The target was a bacterial endonuclease.

Target sequence: MYFVYILQSLSDNKFYVGMTNDLDRRIKQHNSGRVDSTRNRIPFKLIHSETLSNSIEARKKEKYYKSGIGREFIKNVLLNQ

Starting nanobody sequence: QVQLVESGGGLVQAGGSLRLSCAASRRTLELLAFAWFRQAPGKEREFVAKITRITGITTYGDSVKGRFTISRDNAEYLVYLQMDSLKPEDTAVYYCAASRSTNFRNRVENFDYWGQGTQVTVSS

Computed backbone of the complex, before any changes:
Amino acid sequence: MYFVYILQSLSDNKFYVGMTNDLDRRIKQHNSGRVDSTRNRIPFKLIHSETLSNSIEARKKEKYYKSGIGREFIKNVLLNQ
Amino acid sequence: QVQLVESGGGLVQAGGSLRLSCAASRRTLELLAFAWFRQAPGKEREFVAKITRITGITTYGDSVKGRFTISRDNAEYLVYLQMDSLKPEDTAVYYCAASRSTNFRNRVENFDYWGQGTQVTVSS
């Protein structure tokens, strides 16, 4: 069981997209400064997450949300709910 | 299989309060959002409230905002709907629902699991 998640940095308002097999733990790692790639951008707000059955589907969704089309979807749809 | 079971429905006078509960049949981390919907006779199911599992972000339908409160007990996978200042228009079957996504829209098709419903009747 895998998860795709989208964080928004409260310090720069930009997004971070990731995937994990343990969503609860991974979000805590980001906001505690234990993830090198995001340490300087904390705190983060979790704005969206999805449960996927396997890592292949999770990677596919992660790649979509990291793409230009996916980022426009985040801005125009997810944030305007 | 995850099953949702609602309880706490009943008959209450207008202006009164009622608390609904929803229990998942087993603990599962796949469920990322929980919601209440309701359906009055002859009407479509209407979104009432949603809460996300990890962040606890809540969303309410316009007709219940300020009167209803959704909450959950993280340890027990229990979801509650506190209904205050009840009106006869709140009379409906109330359904608990859960999703594997935090959902962008609060529509019936965005929820993966449903309870059987509990009747709430508000008399004048």

All structures and binding effects described here were predicted by computation, and none was measured in a laboratory.

The first round put E30→L/S101→N into the template, meaning the best design so far, initially the starting nanobody. The complex was predicted to hold together far less tightly. Binder E30, in CDR1, had packed against target M1 and T51, with a backbone hydrogen bond to T51, while S101 in CDR3 only grazed target H48, S49 and E50. The variant could not be placed reliably, so its new contacts were unknown.

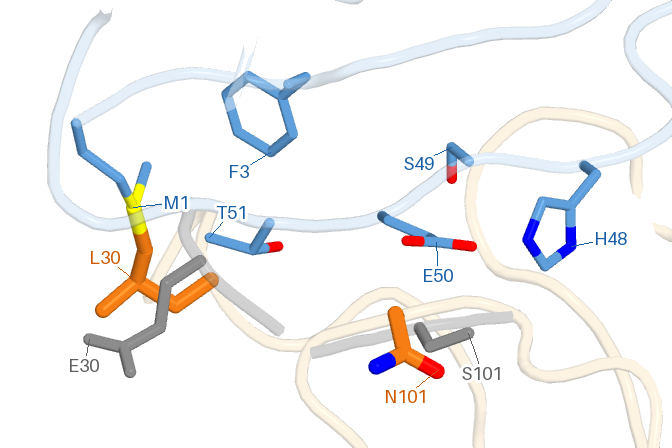
E30→L/S101→N is shown near target M1, F3 and H48 to T51, with old side chains gray, new ones orange and target residues blue. Dashes in these pictures mark polar contacts in a single prediction; only those that persist from model to model count as bonds in the text.

Here is what R100→Y/T102→L did in the prediction: it lowered affinity sharply. Binder R100 and T102 had paired backbone to backbone with target strand residues T51 and S49, and T102 also hydrogen-bonded to target H48. No dependable pose emerged. Leucine lacks threonine's hydroxyl, which may have undone part of that network, though the tyrosine could also have contributed.

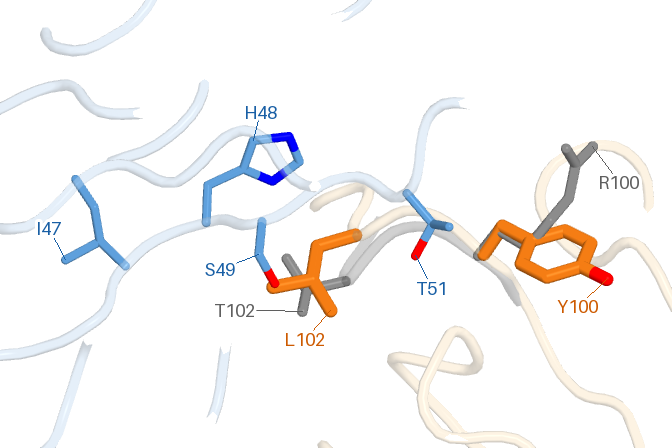
R100→Y/T102→L is overlaid on the template's pose beside target I47, H48, S49 and T51.

Next to the template, the L32→M/R105→A variant was predicted to bind far worse. Binder L32 had nestled among target F3, L23, S49 and E50, whereas R105 only brushed target Q81. The variant's position was uncertain, but flexible methionine may have filled that site less well than branched leucine.

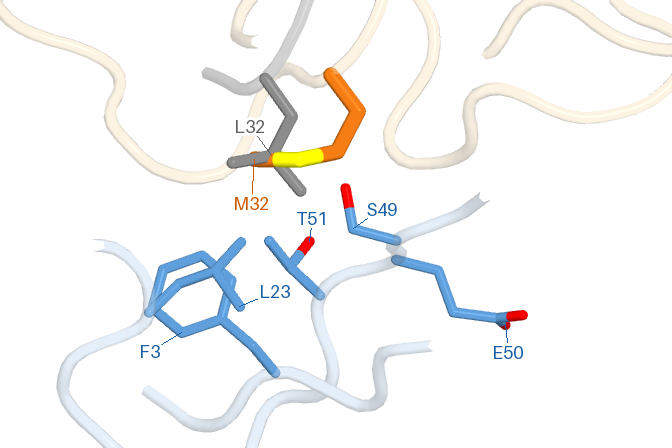
L32→M is shown among target F3, L23, S49, E50 and T51.

The computed result for E30→L/I54→R was much weaker binding. Binder I54, in CDR2, had rested on target L23, D24 and L46. Arginine might in principle pair with D24, but no convincing complex formed. A long, charged side chain could have suited the two leucines poorly, although E30→L was a suspect too.

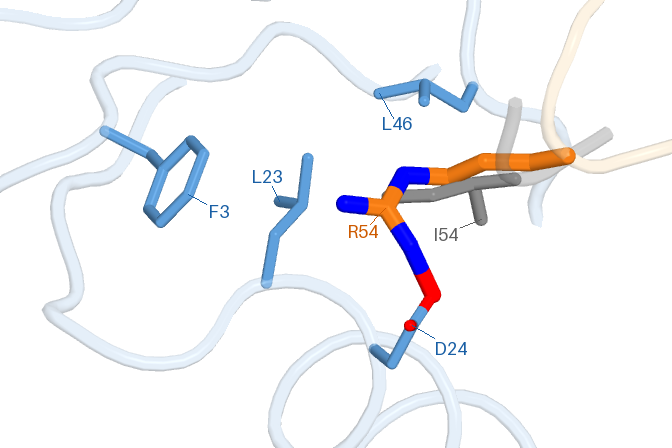
I54→R is shown with target F3, L23, D24 and L46.

Adding I54→T/T55→I was expected to make binding far weaker. Both binder residues had leaned on target L46, and the mutations exchanged their polar and nonpolar characters. With no trustworthy geometry for the variant, one could only infer that a hydroxyl at 54, or extra bulk at 55, fitted that patch badly.

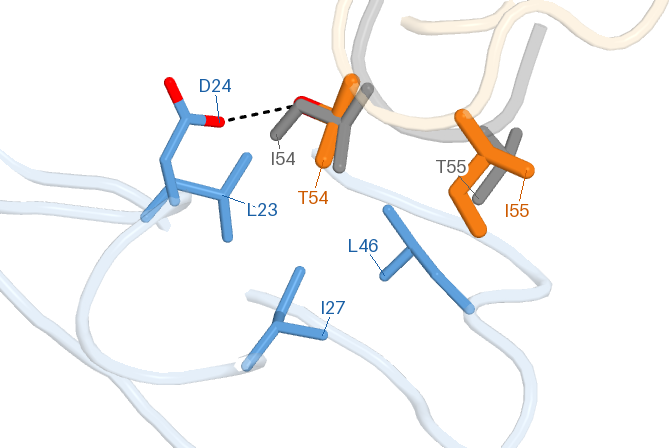
I54→T/T55→I is shown beside target L23, D24, I27 and L46.

With E30→I/F104→E, the modelled complex was much less tight than the template's. Binder F104 had spread its ring across target H48, F73, L78 and Q81. The variant found no clear docking position. Putting a carboxylate on that largely nonpolar surface was a plausible cause, though it could not be separated from the change at 30.

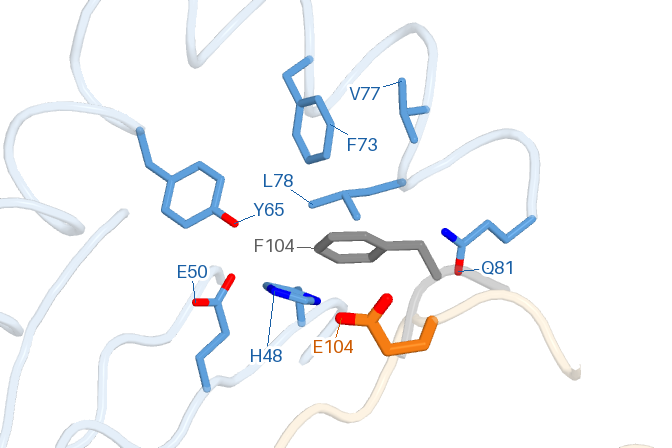
F104→E is shown with target H48, Y65, F73, V77, L78 and Q81.

In the next round, L32→D/R53→L greatly lowered predicted affinity. Binder R53 had formed a salt bridge with target D24, which leucine cannot make, and aspartate at 32 would bring a charge against target F3 and L23. Either might explain why the nanobody no longer settled into a credible pose.

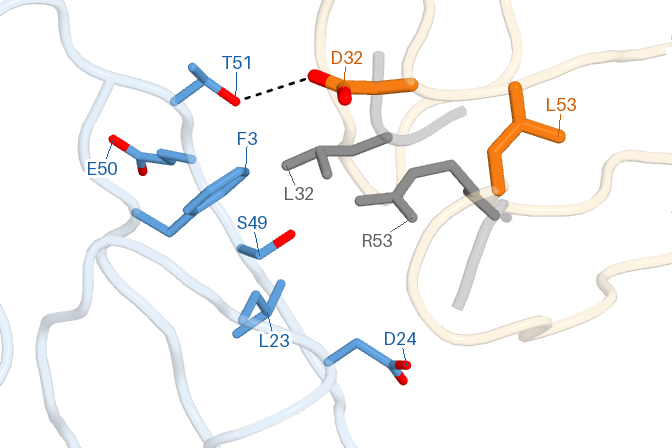
L32→D/R53→L is shown near target F3, L23, D24 and S49 to T51.

Compared with the template, E30→R/I54→M bound far worse in the model. Arginine reversed the binder's charge beside target M1 and T51, and methionine removed the branched shape that had met target L23 and L46. The new arrangement was too uncertain to say which mattered.

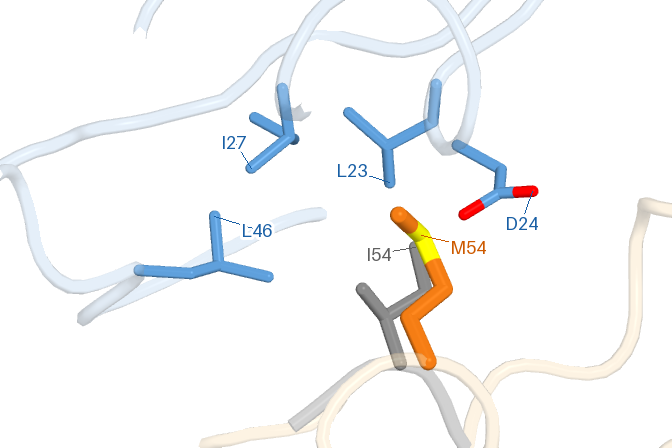
I54→M is shown beside target L23, D24, I27 and L46.

For E30→S/R100→H, the computation gave much weaker binding. Both original binder residues had packed on target T51 and made hydrogen bonds to it involving backbone atoms. Shorter side chains could in principle keep such bonds, so lost packing may have been the trouble, but there was no reliable structure to check.

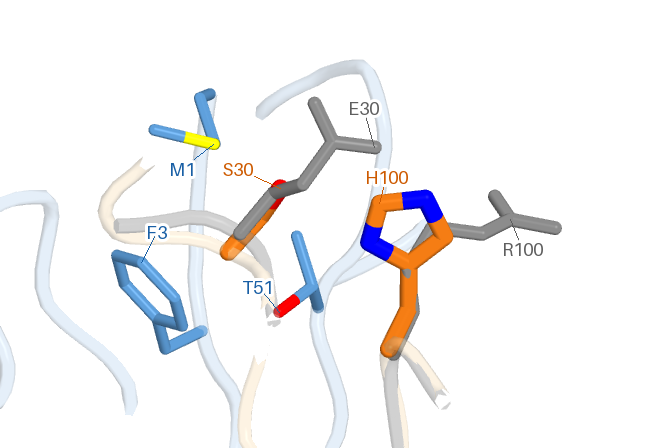
E30→S/R100→H is overlaid on the template's pose near target M1, F3 and T51.

Introducing L29→F/L32→F was predicted to weaken binding severely. Binder L29 had only skimmed target M1 and F3, while L32 was already closely surrounded. The variant's placement was unresolved. A ring at 32 may have been too large, which would mean that hydrophobicity alone was not enough there.

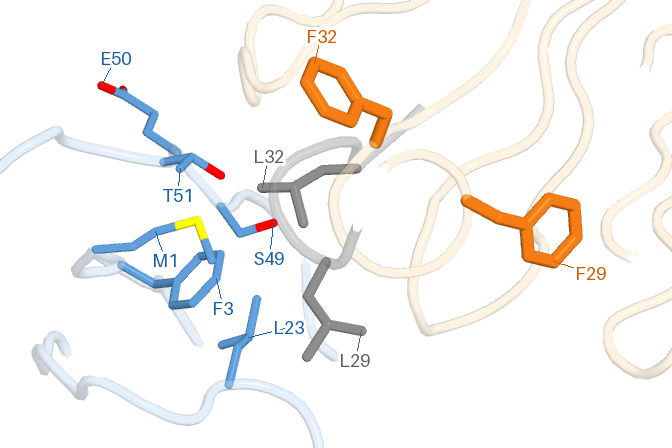
L29→F/L32→F is overlaid on the template's pose with target M1, F3, L23 and S49 to T51.

The complex with the L32→G/T55→F variant was computed to be far looser than the template's. Glycine removed the binder side chain that had met target F3 and L23, and phenylalanine put a large ring where threonine had touched target L46. No well-defined pose remained, perhaps because of a cavity at one site or crowding at the other.

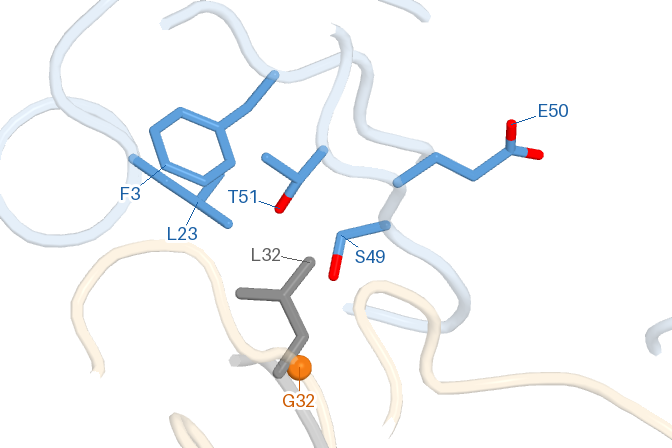
L32→G is overlaid on the template's pose among target F3, L23 and S49 to T51.

What I54→W/R100→S did to predicted affinity was to lower it steeply. Tryptophan was much larger than the isoleucine that had fitted against target L23, D24 and L46, and serine offered little to lay against target T51. Both explanations remained guesses, since the variant could not be positioned with confidence.

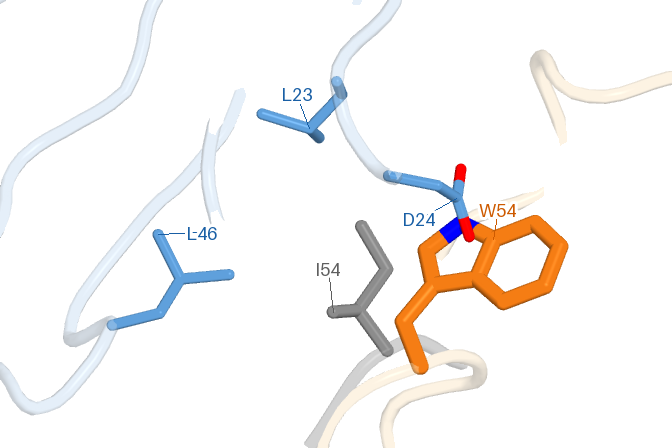
I54→W is overlaid on the template's pose beside target L23, D24 and L46.

Set against the template, L32→T/F104→L was predicted to bind much worse. Each mutation shrank a well-packed binder side chain, one facing target F3 and L23, the other target H48 and F73. The model gave no firm binding mode, possibly because the smaller residues covered too little nonpolar surface.

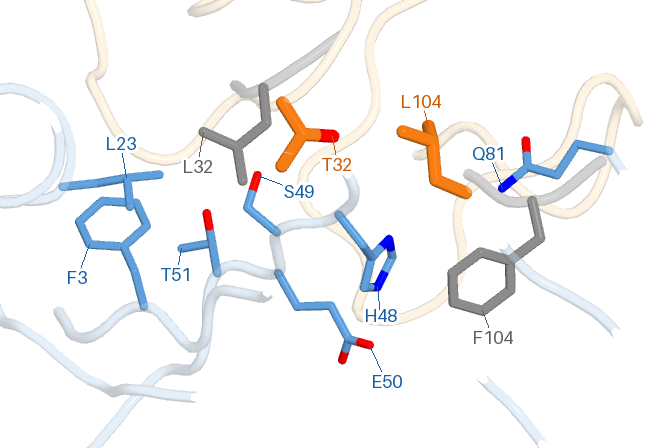
L32→T/F104→L is overlaid on the template's pose with target F3, L23, H48 to T51 and Q81.

The calculation for L32→K/I54→L returned far weaker binding. Binder L32 and I54 had both touched target L23, and their replacements could not be located dependably. Lysine might have reached target E50, but probably at the price of burying charge near F3 and L23. Leucine's different branching at 54 could also have counted.

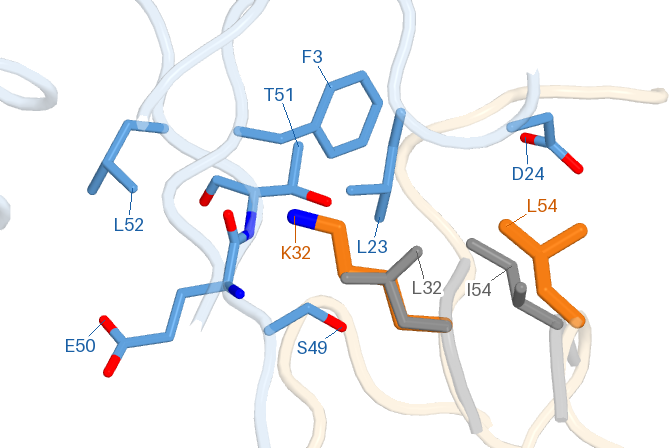
L32→K/I54→L is overlaid on the template's pose near target F3, L23, D24 and S49 to L52.

Adding L29→S/R105→Y to the still unchanged template was expected to make binding tighter. Binder S29, like the leucine, only grazed target M1 and F3, and now also T51. Where R105 had brushed target Q81, Y105 packed on target V77, a helix residue. An aromatic ring against valine seemed the likelier source of the gain, although neither mutation was tested alone. Both were carried forward in the new template.

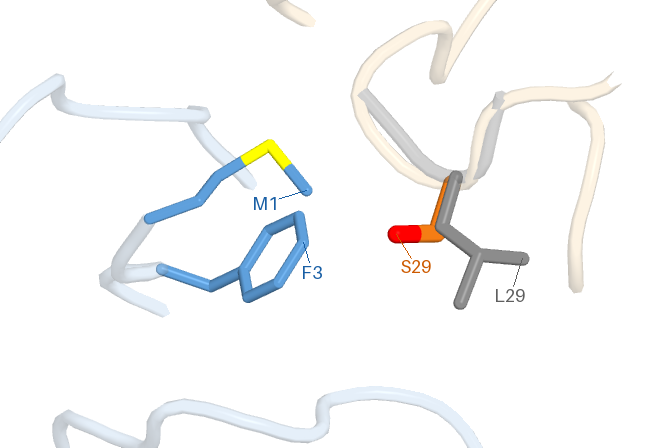
L29→S is shown beside target M1 and F3.

With R100→A/Y105→E, the complex was predicted to be much less tight than the new template's. Alanine removed most of the binder side chain that had lain on target T51, and glutamate replaced the ring on target V77 with a charge. Either loss could have accounted for the lack of a convincing pose, and neither mutation was kept.

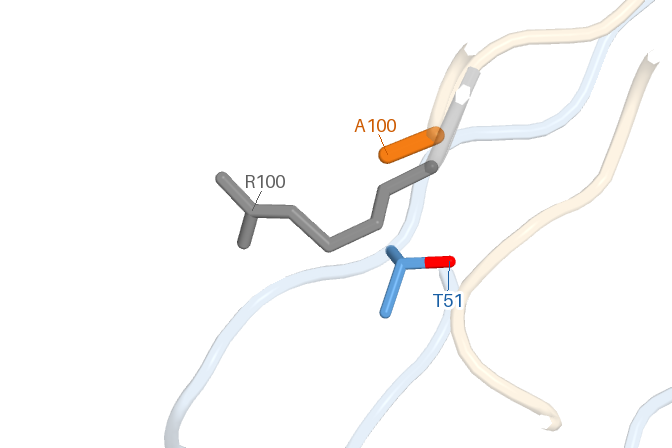
R100→A is shown with target T51.

Here is what I54→V/T55→D did in the model: it raised affinity. Binder V54 kept the packing on target L23 and L46 but gave up that on D24, and D55 rested on L46 as threonine had. Elsewhere, binder F104 lost its packing on target L78 and a backbone hydrogen bond to Q81. These contacts did not explain the gain. Valine, both nonpolar and beta-branched like isoleucine, may at least have preserved the fit at 54. Both mutations were kept.

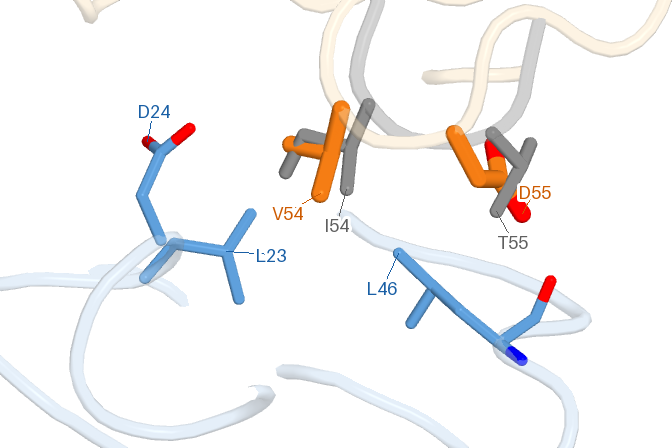
I54→V/T55→D is shown beside target L23, D24 and L46.

The best design overall thus carried L29→S/I54→V/T55→D/R105→Y. It was predicted to bind far better than the starting nanobody, with moderate confidence in the modelled interface.

Final sequence: QVQLVESGGGLVQAGGSLRLSCAASRRTSELLAFAWFRQAPGKEREFVAKITRVDGITTYGDSVKGRFTISRDNAEYLVYLQMDSLKPEDTAVYYCAASRSTNFYNRVENFDYWGQGTQVTVSS

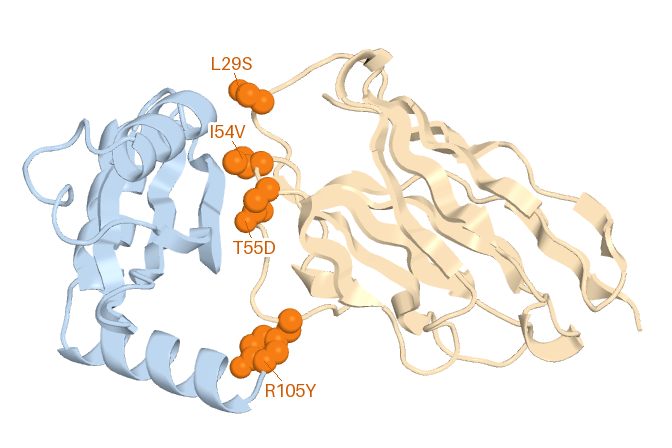
The whole final complex is shown with the target pale blue, the binder pale orange and the side chains that differ from the start as orange spheres.

Because mutations always came in pairs, the preferences at single positions remained inferences. The predictions favored a CDR3 running along the target's H48 to T51 strand, with binder R100 and T102 supplying backbone pairing, a long side chain over T51 and a small hydrogen-bonding one by H48. They also favored an aromatic binder F104, which ended up against target H48, Y65, F73 and V77. Tyrosine at 105 and serine at 29 accompanied a gain, though neither was among the main contacts of the final model.

In CDR1, the favored binder kept E30 against target M1 and T51, and a medium-sized, branched, nonpolar L32 against target F3, L23 and the strand. In CDR2, it had R53 for the salt bridge to target D24, a compact, beta-branched hydrophobic residue at 54 on target L23 and L46, and a small polar or acidic one at 55. The predictions argued against charged, larger or smaller residues at 32, long, bulky or polar ones at 54, and large hydrophobic ones at 55. Every pair that replaced binder E30, L32, R53, R100, T102 or F104 was predicted to bind far worse.